# Exploring a nanobody interface on a bacterial AAA+ ATPase

The nanobody in this exercise covers a largely hydrophobic surface, formed by several strands and an adjoining helix, on an AAA+ superfamily ATPase from Gammaproteobacteria. The sequence shown may be just one domain of that protein. All structures here are predicted, and every verdict on binding is computed from them rather than measured.

Target sequence: MPLVIEQDDRLWGVEVKKVASVQSKDGRGLARLAEQAGPSWQGGILLYTGTNTLRLEDIPSAFAVPMDQLWNKDIR

Starting nanobody: QVQLQESGGGLVQAGGSLRLSCAASGRTSRIAIVGWFRQAPGKEREFVAAIFWNDGSTYDADSVKGRFAISRDNAKNTVYLQMNSLKPEDTAVYYCAAAVAIIVGGGLRIESYWGQGTQVTVSS

Predicted starting complex, target first:
């Protein structure tokens, strides 16, 4: 289940999957959340174990982001 | 913002066990991942284990697989690292870190927050 972030009638989602390559099924939770949120949807992130930041074409304003980038960005 | 406090480190003989704790406080409702890292003298910080907040699944480094187990207590916002079959090579400062979802300028970001670390020393 994705983490839901709500602010001023705007909605974002964060989902985490232990996969190195994203398949369409991995984004189903975010896709469902975006559909339910309708116009309130602002975007989402799928944290995964791969190496590249990728656009999730089936979900508006959503990206798959490598977990390692989070730790490396903020440690410096 | 999230504050993290590690505890449970110490001196232990090879083959022994320790359990580290990481207590989270502050705006903990947006935590996505909590992880354990370690840094030995003269080495870069390395990943040890992580737990995914949404479903409790875990992810371990190969170097500790089968020996360490990460877990959480939802009621206490506390994450544990159970360390078994300890080796001198496990000697390091152990840090917990949280990846937290935040909204900045109308955009979603994931930021990391770090504890101060707890020393683990494994003697032969």
């Amino acid at each position: 289940m994705p983490l839901v972030i709500e602010q001023d009638d705007r909605l974002w989602g964060v989902e985490v999957k232990k996969v190195a390559s994203v398949q369409s099924k991995d984004g189903r939770g975010l896709a469902r959340l975006a559909e339910q949120a309708g116009p309130s949807w602002q975007g989402g992130i799928l944290l995964y174990t791969g190496t590249n930041t990728l656009r999730l074409e089936d979900i508006p304003s959503a990206f798959a982001v490598p977990m390692d980038q989070l730790w490396n960005k903020d440690i410096r | 913002q999230v504050q993290l406090q590690e505890s449970g480190g110490g001196l232990v003989q090879a083959g022994g066990s320790l359990r580290l704790s990481c207590a989270a406080s502050g705006r903990t409702s947006r935590i996505a991942i909590v992880g354990w890292f370690r840094q030995a003298p003269g080495k870069e910080r390395e990943f040890v284990a992580a737990i995914f907040w949404n479903d409790g699944s875990t992810y371990d480094a190969d170097s500790v697989k089968g020996r360490f187990a990460i877990s959480r207590d939802n009621a206490k916002n506390t994450v544990y690292l159970q360390m078994n079959s300890l080796k001198p090579e496990d000697t390091a400062v152990y840090y917990c870190a949280a990846a937290v979802a935040i909204i900045v300028g109308g955009g979603l970001r994931i930021e990391s927050y770090w504890g101060q670390g707890t020393q683990v020393t494994v003697s032969s």

Numbering runs sequentially along each chain, without an antibody scheme. The target's strands present Ile5, Trp12, Val14, Val16, Ile45 and Leu47, its helix adds Met67, Leu70 and Trp71, and its loops supply Lys18 and Thr49. The nanobody meets them with its three binding loops, CDR1 to CDR3, and part of its framework. Each variant makes swaps in the nanobody and is compared with the baseline, the best design so far.

## 1. Y59Q, A97P and G106M

In CDR2, Tyr59 rests against target Lys18 and Thr49. In CDR3, Ala97 meets target Trp71, while Gly106 grazes target Arg10 and Trp12.

The modelled interaction gets weaker, and the starting design stays. Pro97 retains its partner, but Gln59 and Met106 only brush the target. Lost aromatic packing may contribute, although the three swaps cannot be separated.

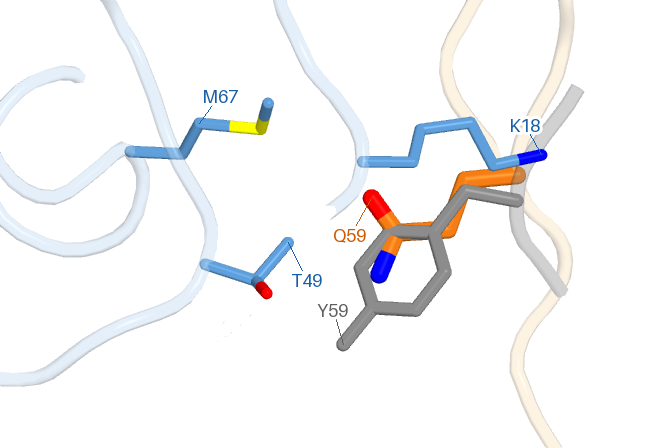
Y59Q beside target Lys18, Thr49 and Met67, with the old side chain gray, the new one orange and target residues blue. Dashes in these pictures mark polar contacts in a single prediction; the discussion ignores those that don't recur across predictions.

## 2. I33S

Ile33 in CDR1 bridges strands and helix, touching target Val16, Leu47, Met67 and Trp71. Serine brings a predicted loss and is dropped.

Of those partners, Ser33 holds only Trp71. A short polar side chain probably cannot fill the hydrophobic space that isoleucine occupies.

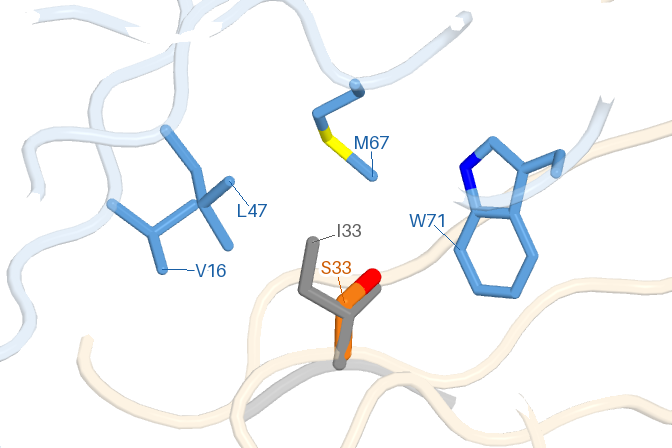
I33S among target Val16, Leu47, Met67 and Trp71.

## 3. Y59G

This variant removes the Tyr59 side chain that lies against target Lys18 and Thr49. The modelled interface deteriorates, so tyrosine stays.

Gly59 has only a faint contact with target Lys18. Aromatic rings can lie along the hydrocarbon stem of a lysine, and this single swap suggests that such packing is useful here.

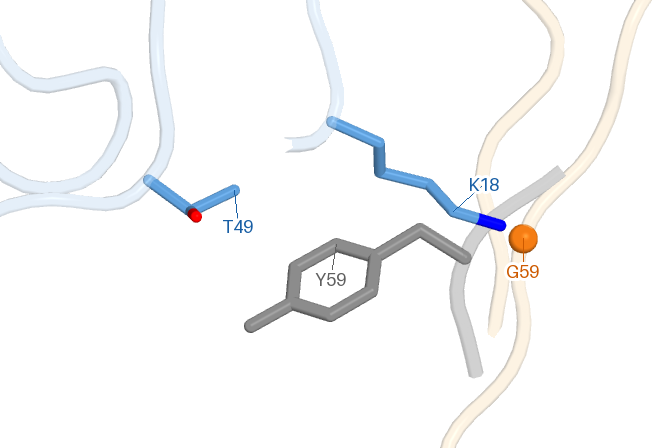
Y59G with target Lys18 and Thr49.

## 4. A32L, F52S and D55E

Ala32 in CDR1 scarcely reaches target Val14, Val16 and Leu47. In CDR2, Phe52 presses against target Val16, Lys18 and Met67, while Asp55 has no consistent partner. Together the swaps give a predicted gain, and all three enter the baseline.

Leu32 now nestles against target Val14 and Leu47, and binder Ile110 also reaches the latter. Ser52 only skims target Val16, Glu55 sits near the like charge of target Glu15, and binder Asn54 loses its hydrogen bond to the backbone of target Met1. Better hydrophobic filling may outweigh these apparent costs, but no swap can take the credit alone.

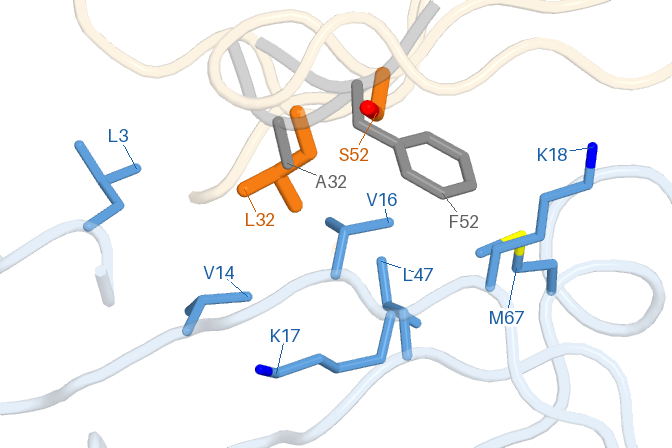
A32L and F52S with target Val14, Val16, Lys18, Leu47 and Met67.

## 5. I103V

Ile103 in CDR3 touches target Ile5 and Trp12. Shortening it to valine leaves the modelled interaction essentially unchanged, and the baseline keeps isoleucine.

Val103 lets go of target Ile5 but holds Trp12, while binder Trp114 picks up target Trp71. A slightly smaller branched side chain appears to be tolerated.

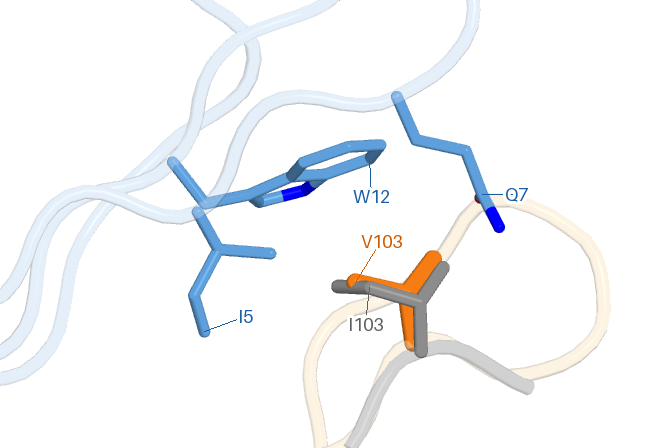
I103V near target Ile5, Gln7 and Trp12.

## 6. I33Y, Y59I and A98F

In the baseline, Ile33 contacts target Val16, Met67 and Trp71, and Tyr59 contacts target Lys18, Thr49 and Met67. Ala98 in CDR3 just reaches target Trp71. The predicted loss is large, and none of the swaps is kept.

Tyr33 adds target Leu70, Ile59 gives up target Thr49, and Phe98 remains peripheral. Elsewhere, binder Leu32 and Leu108 lose some of their hold on the strands. The added bulk may disturb neighbouring packing, though the responsible swap is unclear.

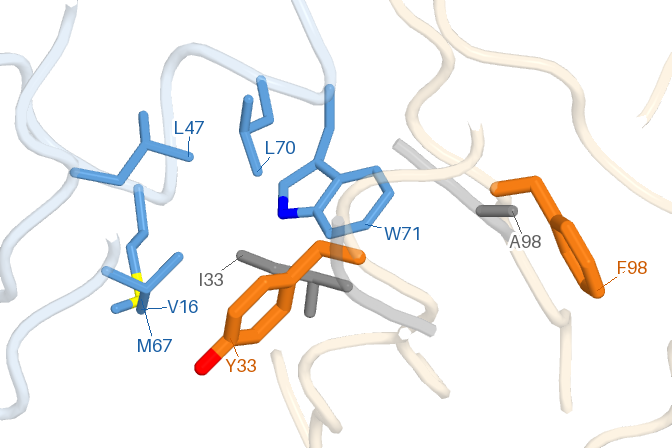
I33Y and A98F with target Val16, Leu47, Met67, Leu70 and Trp71.

## 7. S57D

Ser57 in CDR2 sits against target Lys18. With aspartate there, the modelled interface improves, and the swap is carried forward.

Asp57 keeps the same partner, plausibly benefiting from its positive charge, although no salt bridge is seen. Binder Glu55 trades its proximity to target Glu15 for contact with target Val16. Framework residues Phe37 and Arg45 also engage target Lys73.

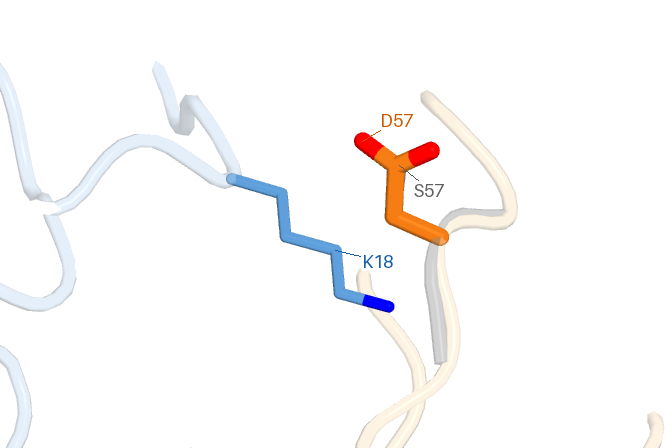
S57D next to target Lys18.

## 8. R109E

Arg109 in CDR3 has no lasting contact with the target. Reversing its charge makes no appreciable difference to the prediction, so the baseline stands.

Glu109 finds no partner either, which probably explains why its charge matters little.

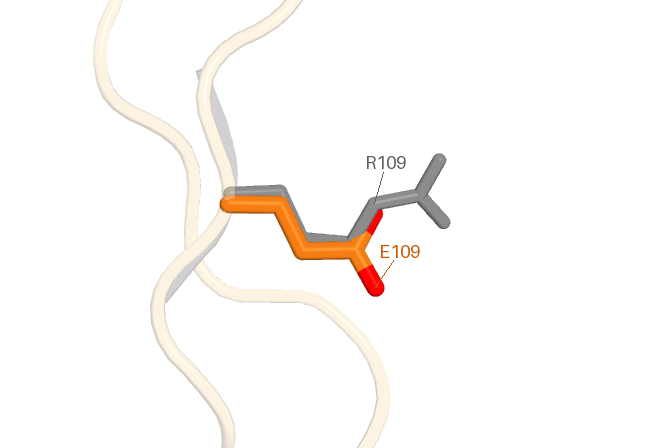
R109E, with no target residue close enough to draw.

## 9. I33A

Alanine trims Ile33, which lies against target Val16, Met67 and Trp71. The modelled interaction weakens, and isoleucine is retained.

Ala33 makes only glancing contact with target Met67 and Trp71. Since alanine and serine both fall short, being nonpolar seems insufficient here without the reach of a larger side chain.

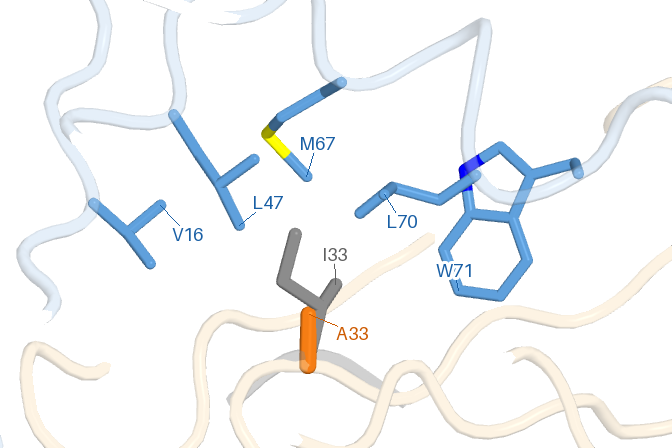
I33A among target Val16, Leu47, Met67, Leu70 and Trp71.

## 10. L32G

Leu32 covers target Val14 and Leu47, and glycine removes its side chain entirely. The modelled interface deteriorates sharply, so leucine remains.

Gly32 merely grazes target Val16, and neighbouring Ile33 loses its contact with that residue. The swap probably leaves a hydrophobic gap and may also loosen CDR1. This supports a role for Leu32 in the earlier triple swap.

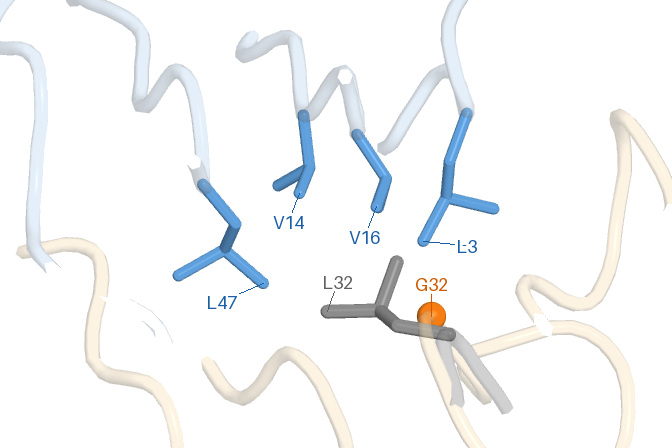
L32G with target Leu3, Val14, Val16 and Leu47.

## 11. I103R

Arginine replaces Ile103, which in this baseline touches target Ile5, Gln7 and Trp12. A large predicted loss rules the swap out.

Arg103 keeps those partners and even forms a hydrogen bond to target Gln7, while framework contacts with target Lys73 and Ile75 disappear. The local contacts do not explain the loss. One possibility is the cost of fitting a long, charged side chain against hydrophobic neighbours.

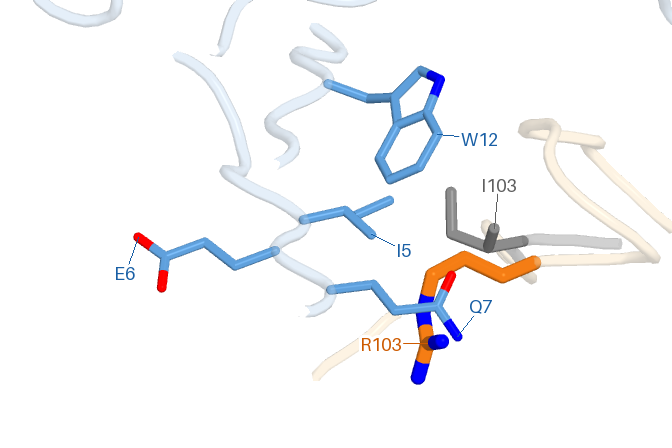
I103R beside target Ile5, Glu6, Gln7 and Trp12.

## 12. S29A

Ser29 in CDR1 lightly brushes target Leu3. With alanine, the modelled interaction holds about level, and the swap is not adopted.

Ala29 is just as peripheral. The framework contacts with target Lys73 and Ile75 vanish here too, without evident cost, so their disappearance is a poor explanation for losses in other variants.

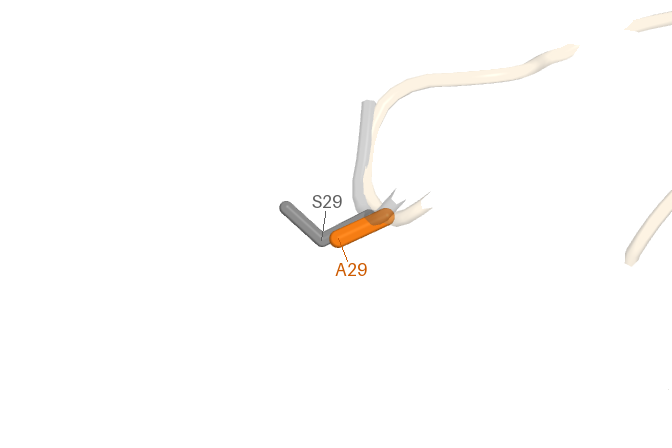
S29A, shown without any target residues.

## 13. S52L, A98D and L108F

Ser52 now sits against target Val16, and Ala98 is at the fringe of target Trp71. Leu108 in CDR3 lies among target Trp12, Val14, Gly44 and Ile45. The modelled interaction gets much weaker, leaving the baseline in place.

The nanobody shifts on the target. Leu52 keeps its partner and Asp98 gains a backbone hydrogen bond with target Trp71, but Phe108 loses target Val14 and Gly44. Binder Leu32 also comes away from target Val14 and Leu47. Larger side chains may force the shift, though their individual effects are unresolved.

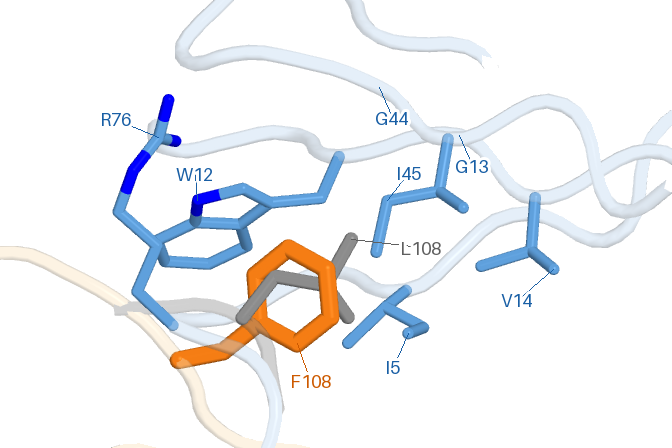
L108F with target Trp12, Val14, Gly44, Ile45 and their neighbours.

## 14. T58Y, A98I and I103H

Thr58 in CDR2 makes a backbone hydrogen bond with target Lys18. Ala98 skims target Trp71, and Ile103 meets target Ile5, Gln7 and Trp12. The result is a severe predicted loss, and the variant is discarded.

The nanobody can no longer be placed reliably on the target, so there are no new contacts to interpret and no single swap to blame.

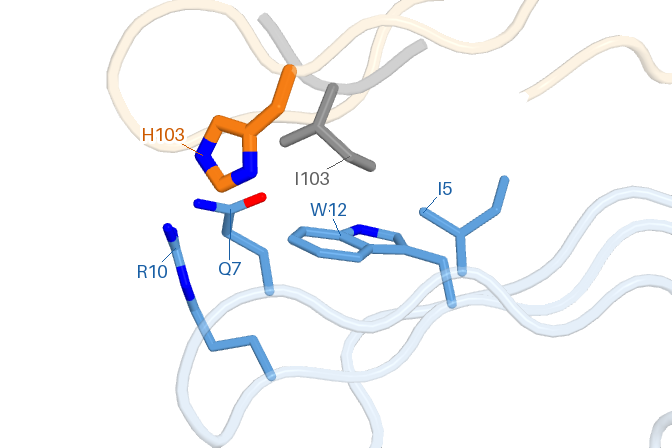
I103H with target Ile5, Gln7, Arg10 and Trp12.

## 15. I103F

An aromatic ring takes the place of Ile103 beside target Ile5, Gln7 and Trp12. The modelled interface deteriorates greatly, and isoleucine stays.

Phe103 touches the same residues, and new hydrogen bonds appear elsewhere, so contacts alone do not account for the result. With valine tolerated and both arginine and phenylalanine disfavoured, the site seems to need a compact, branched aliphatic shape.

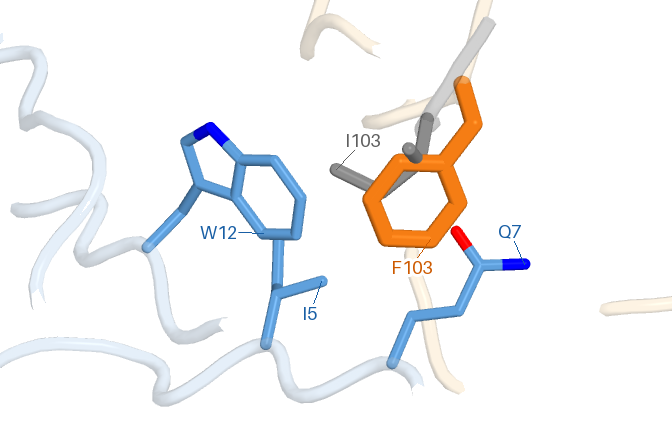
I103F against target Ile5, Gln7 and Trp12.

## 16. S52L

This variant changes only Ser52, which contacts target Val16. Leucine makes the modelled interaction far weaker and is rejected.

Leu52 still meets target Val16, and binder Leu32 gains target Leu3 and Val16, so the contacts offer no clear cause. Leucine's branched shape may fit poorly here. Size alone is an uncertain explanation, because the original phenylalanine was replaced only alongside other swaps.

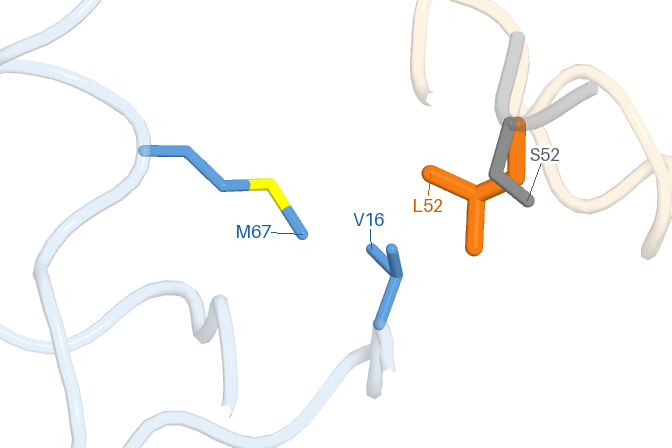
S52L near target Val16 and Met67.

## 17. A99L

Ala99 in CDR3 faces the helix, touching target Leu70 and Trp71. Leucine yields a predicted gain and joins the baseline.

Leu99 preserves those contacts and extends to target Met67. It probably fills spare hydrophobic space along the helix, enough to offset binder Ile33 losing touch with target Val16.

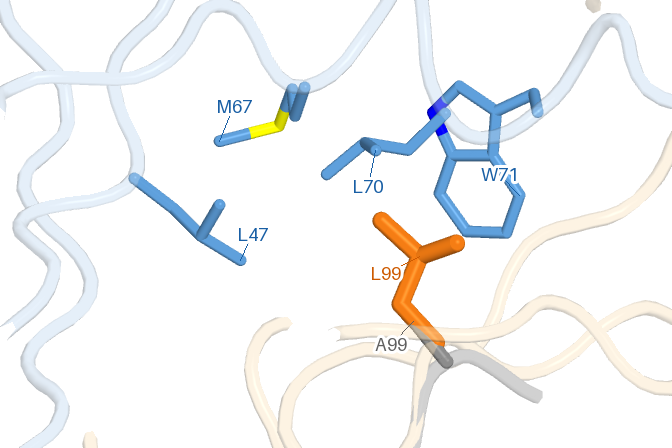
A99L with target Leu47, Met67, Leu70 and Trp71.

## 18. L32P, I33Y and L108G

Leu32 rests on target Leu3, Val14 and Leu47, and Ile33 on target Met67 and Trp71. Leu108 contacts target Trp12, Val14, Gly44 and Ile45. Changing all three causes a steep predicted loss, and the baseline is retained.

No dependable binding arrangement emerges. Proline restricts the backbone, tyrosine adds bulk and glycine removes a hydrophobic anchor, so any of them could contribute.

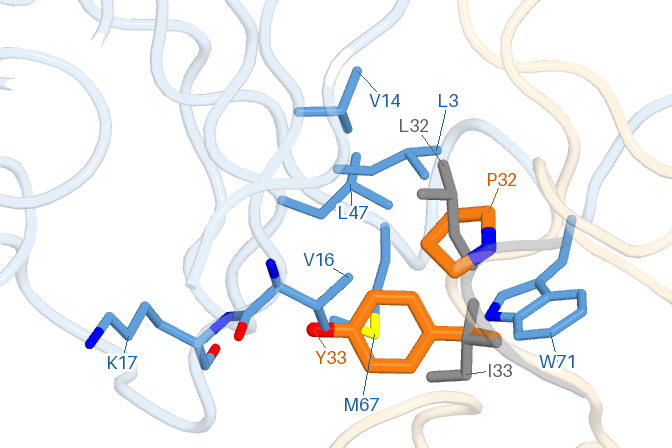
I33Y and L32P laid onto the baseline's pose, with target Leu3, Val14, Val16, Leu47, Met67 and Trp71.

## What this target wants from a binder

The best design is variant 17, which carries A32L, F52S, D55E, S57D and A99L. Its interface is confidently predicted, and its modelled interaction is far stronger than that of the starting nanobody.

Final nanobody: QVQLQESGGGLVQAGGSLRLSCAASGRTSRILIVGWFRQAPGKEREFVAAISWNEGDTYDADSVKGRFAISRDNAKNTVYLQMNSLKPEDTAVYYCAALVAIIVGGGLRIESYWGQGTQVTVSS

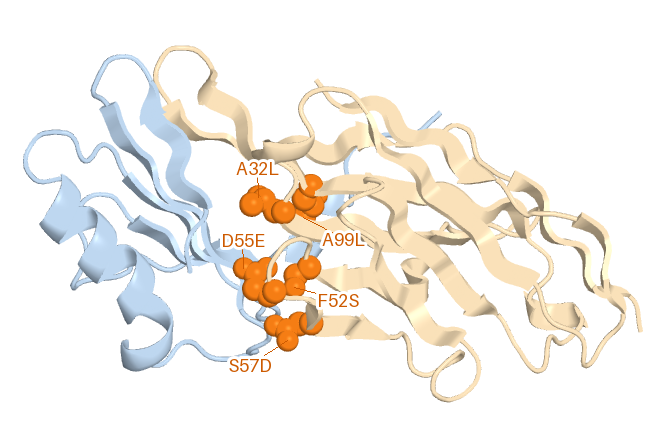
The final complex, with the target pale blue, the nanobody pale orange and side chains that differ from the start as orange spheres.

The predictions favour aliphatic side chains sized to fit the target's hydrophobic face. Binder Leu32 covers target Leu3, Val14 and Leu47, while binder Ile33 and Leu99 share the helix around target Met67 and Trp71. Binder position 103 suits isoleucine or valine beside target Trp12. Binder Leu108 and Ile110 extend the patch around target Ile45, although neither is tested alone.

Around target Lys18, the favoured arrangement combines the binder's acidic Asp57 and aromatic Tyr59, accompanied by a backbone hydrogen bond from Thr58. Serine is strongly preferred to leucine at binder position 52, whereas the swaps tried at peripheral positions 29 and 109 make little difference.

The predictions argue against stripping back binder side chains 32, 33 or 59, and against arginine or phenylalanine at 103. Extra hydrophobic bulk appears to help where there is room for it, as at 99, but a new contact or hydrogen bond does not by itself signal a predicted gain.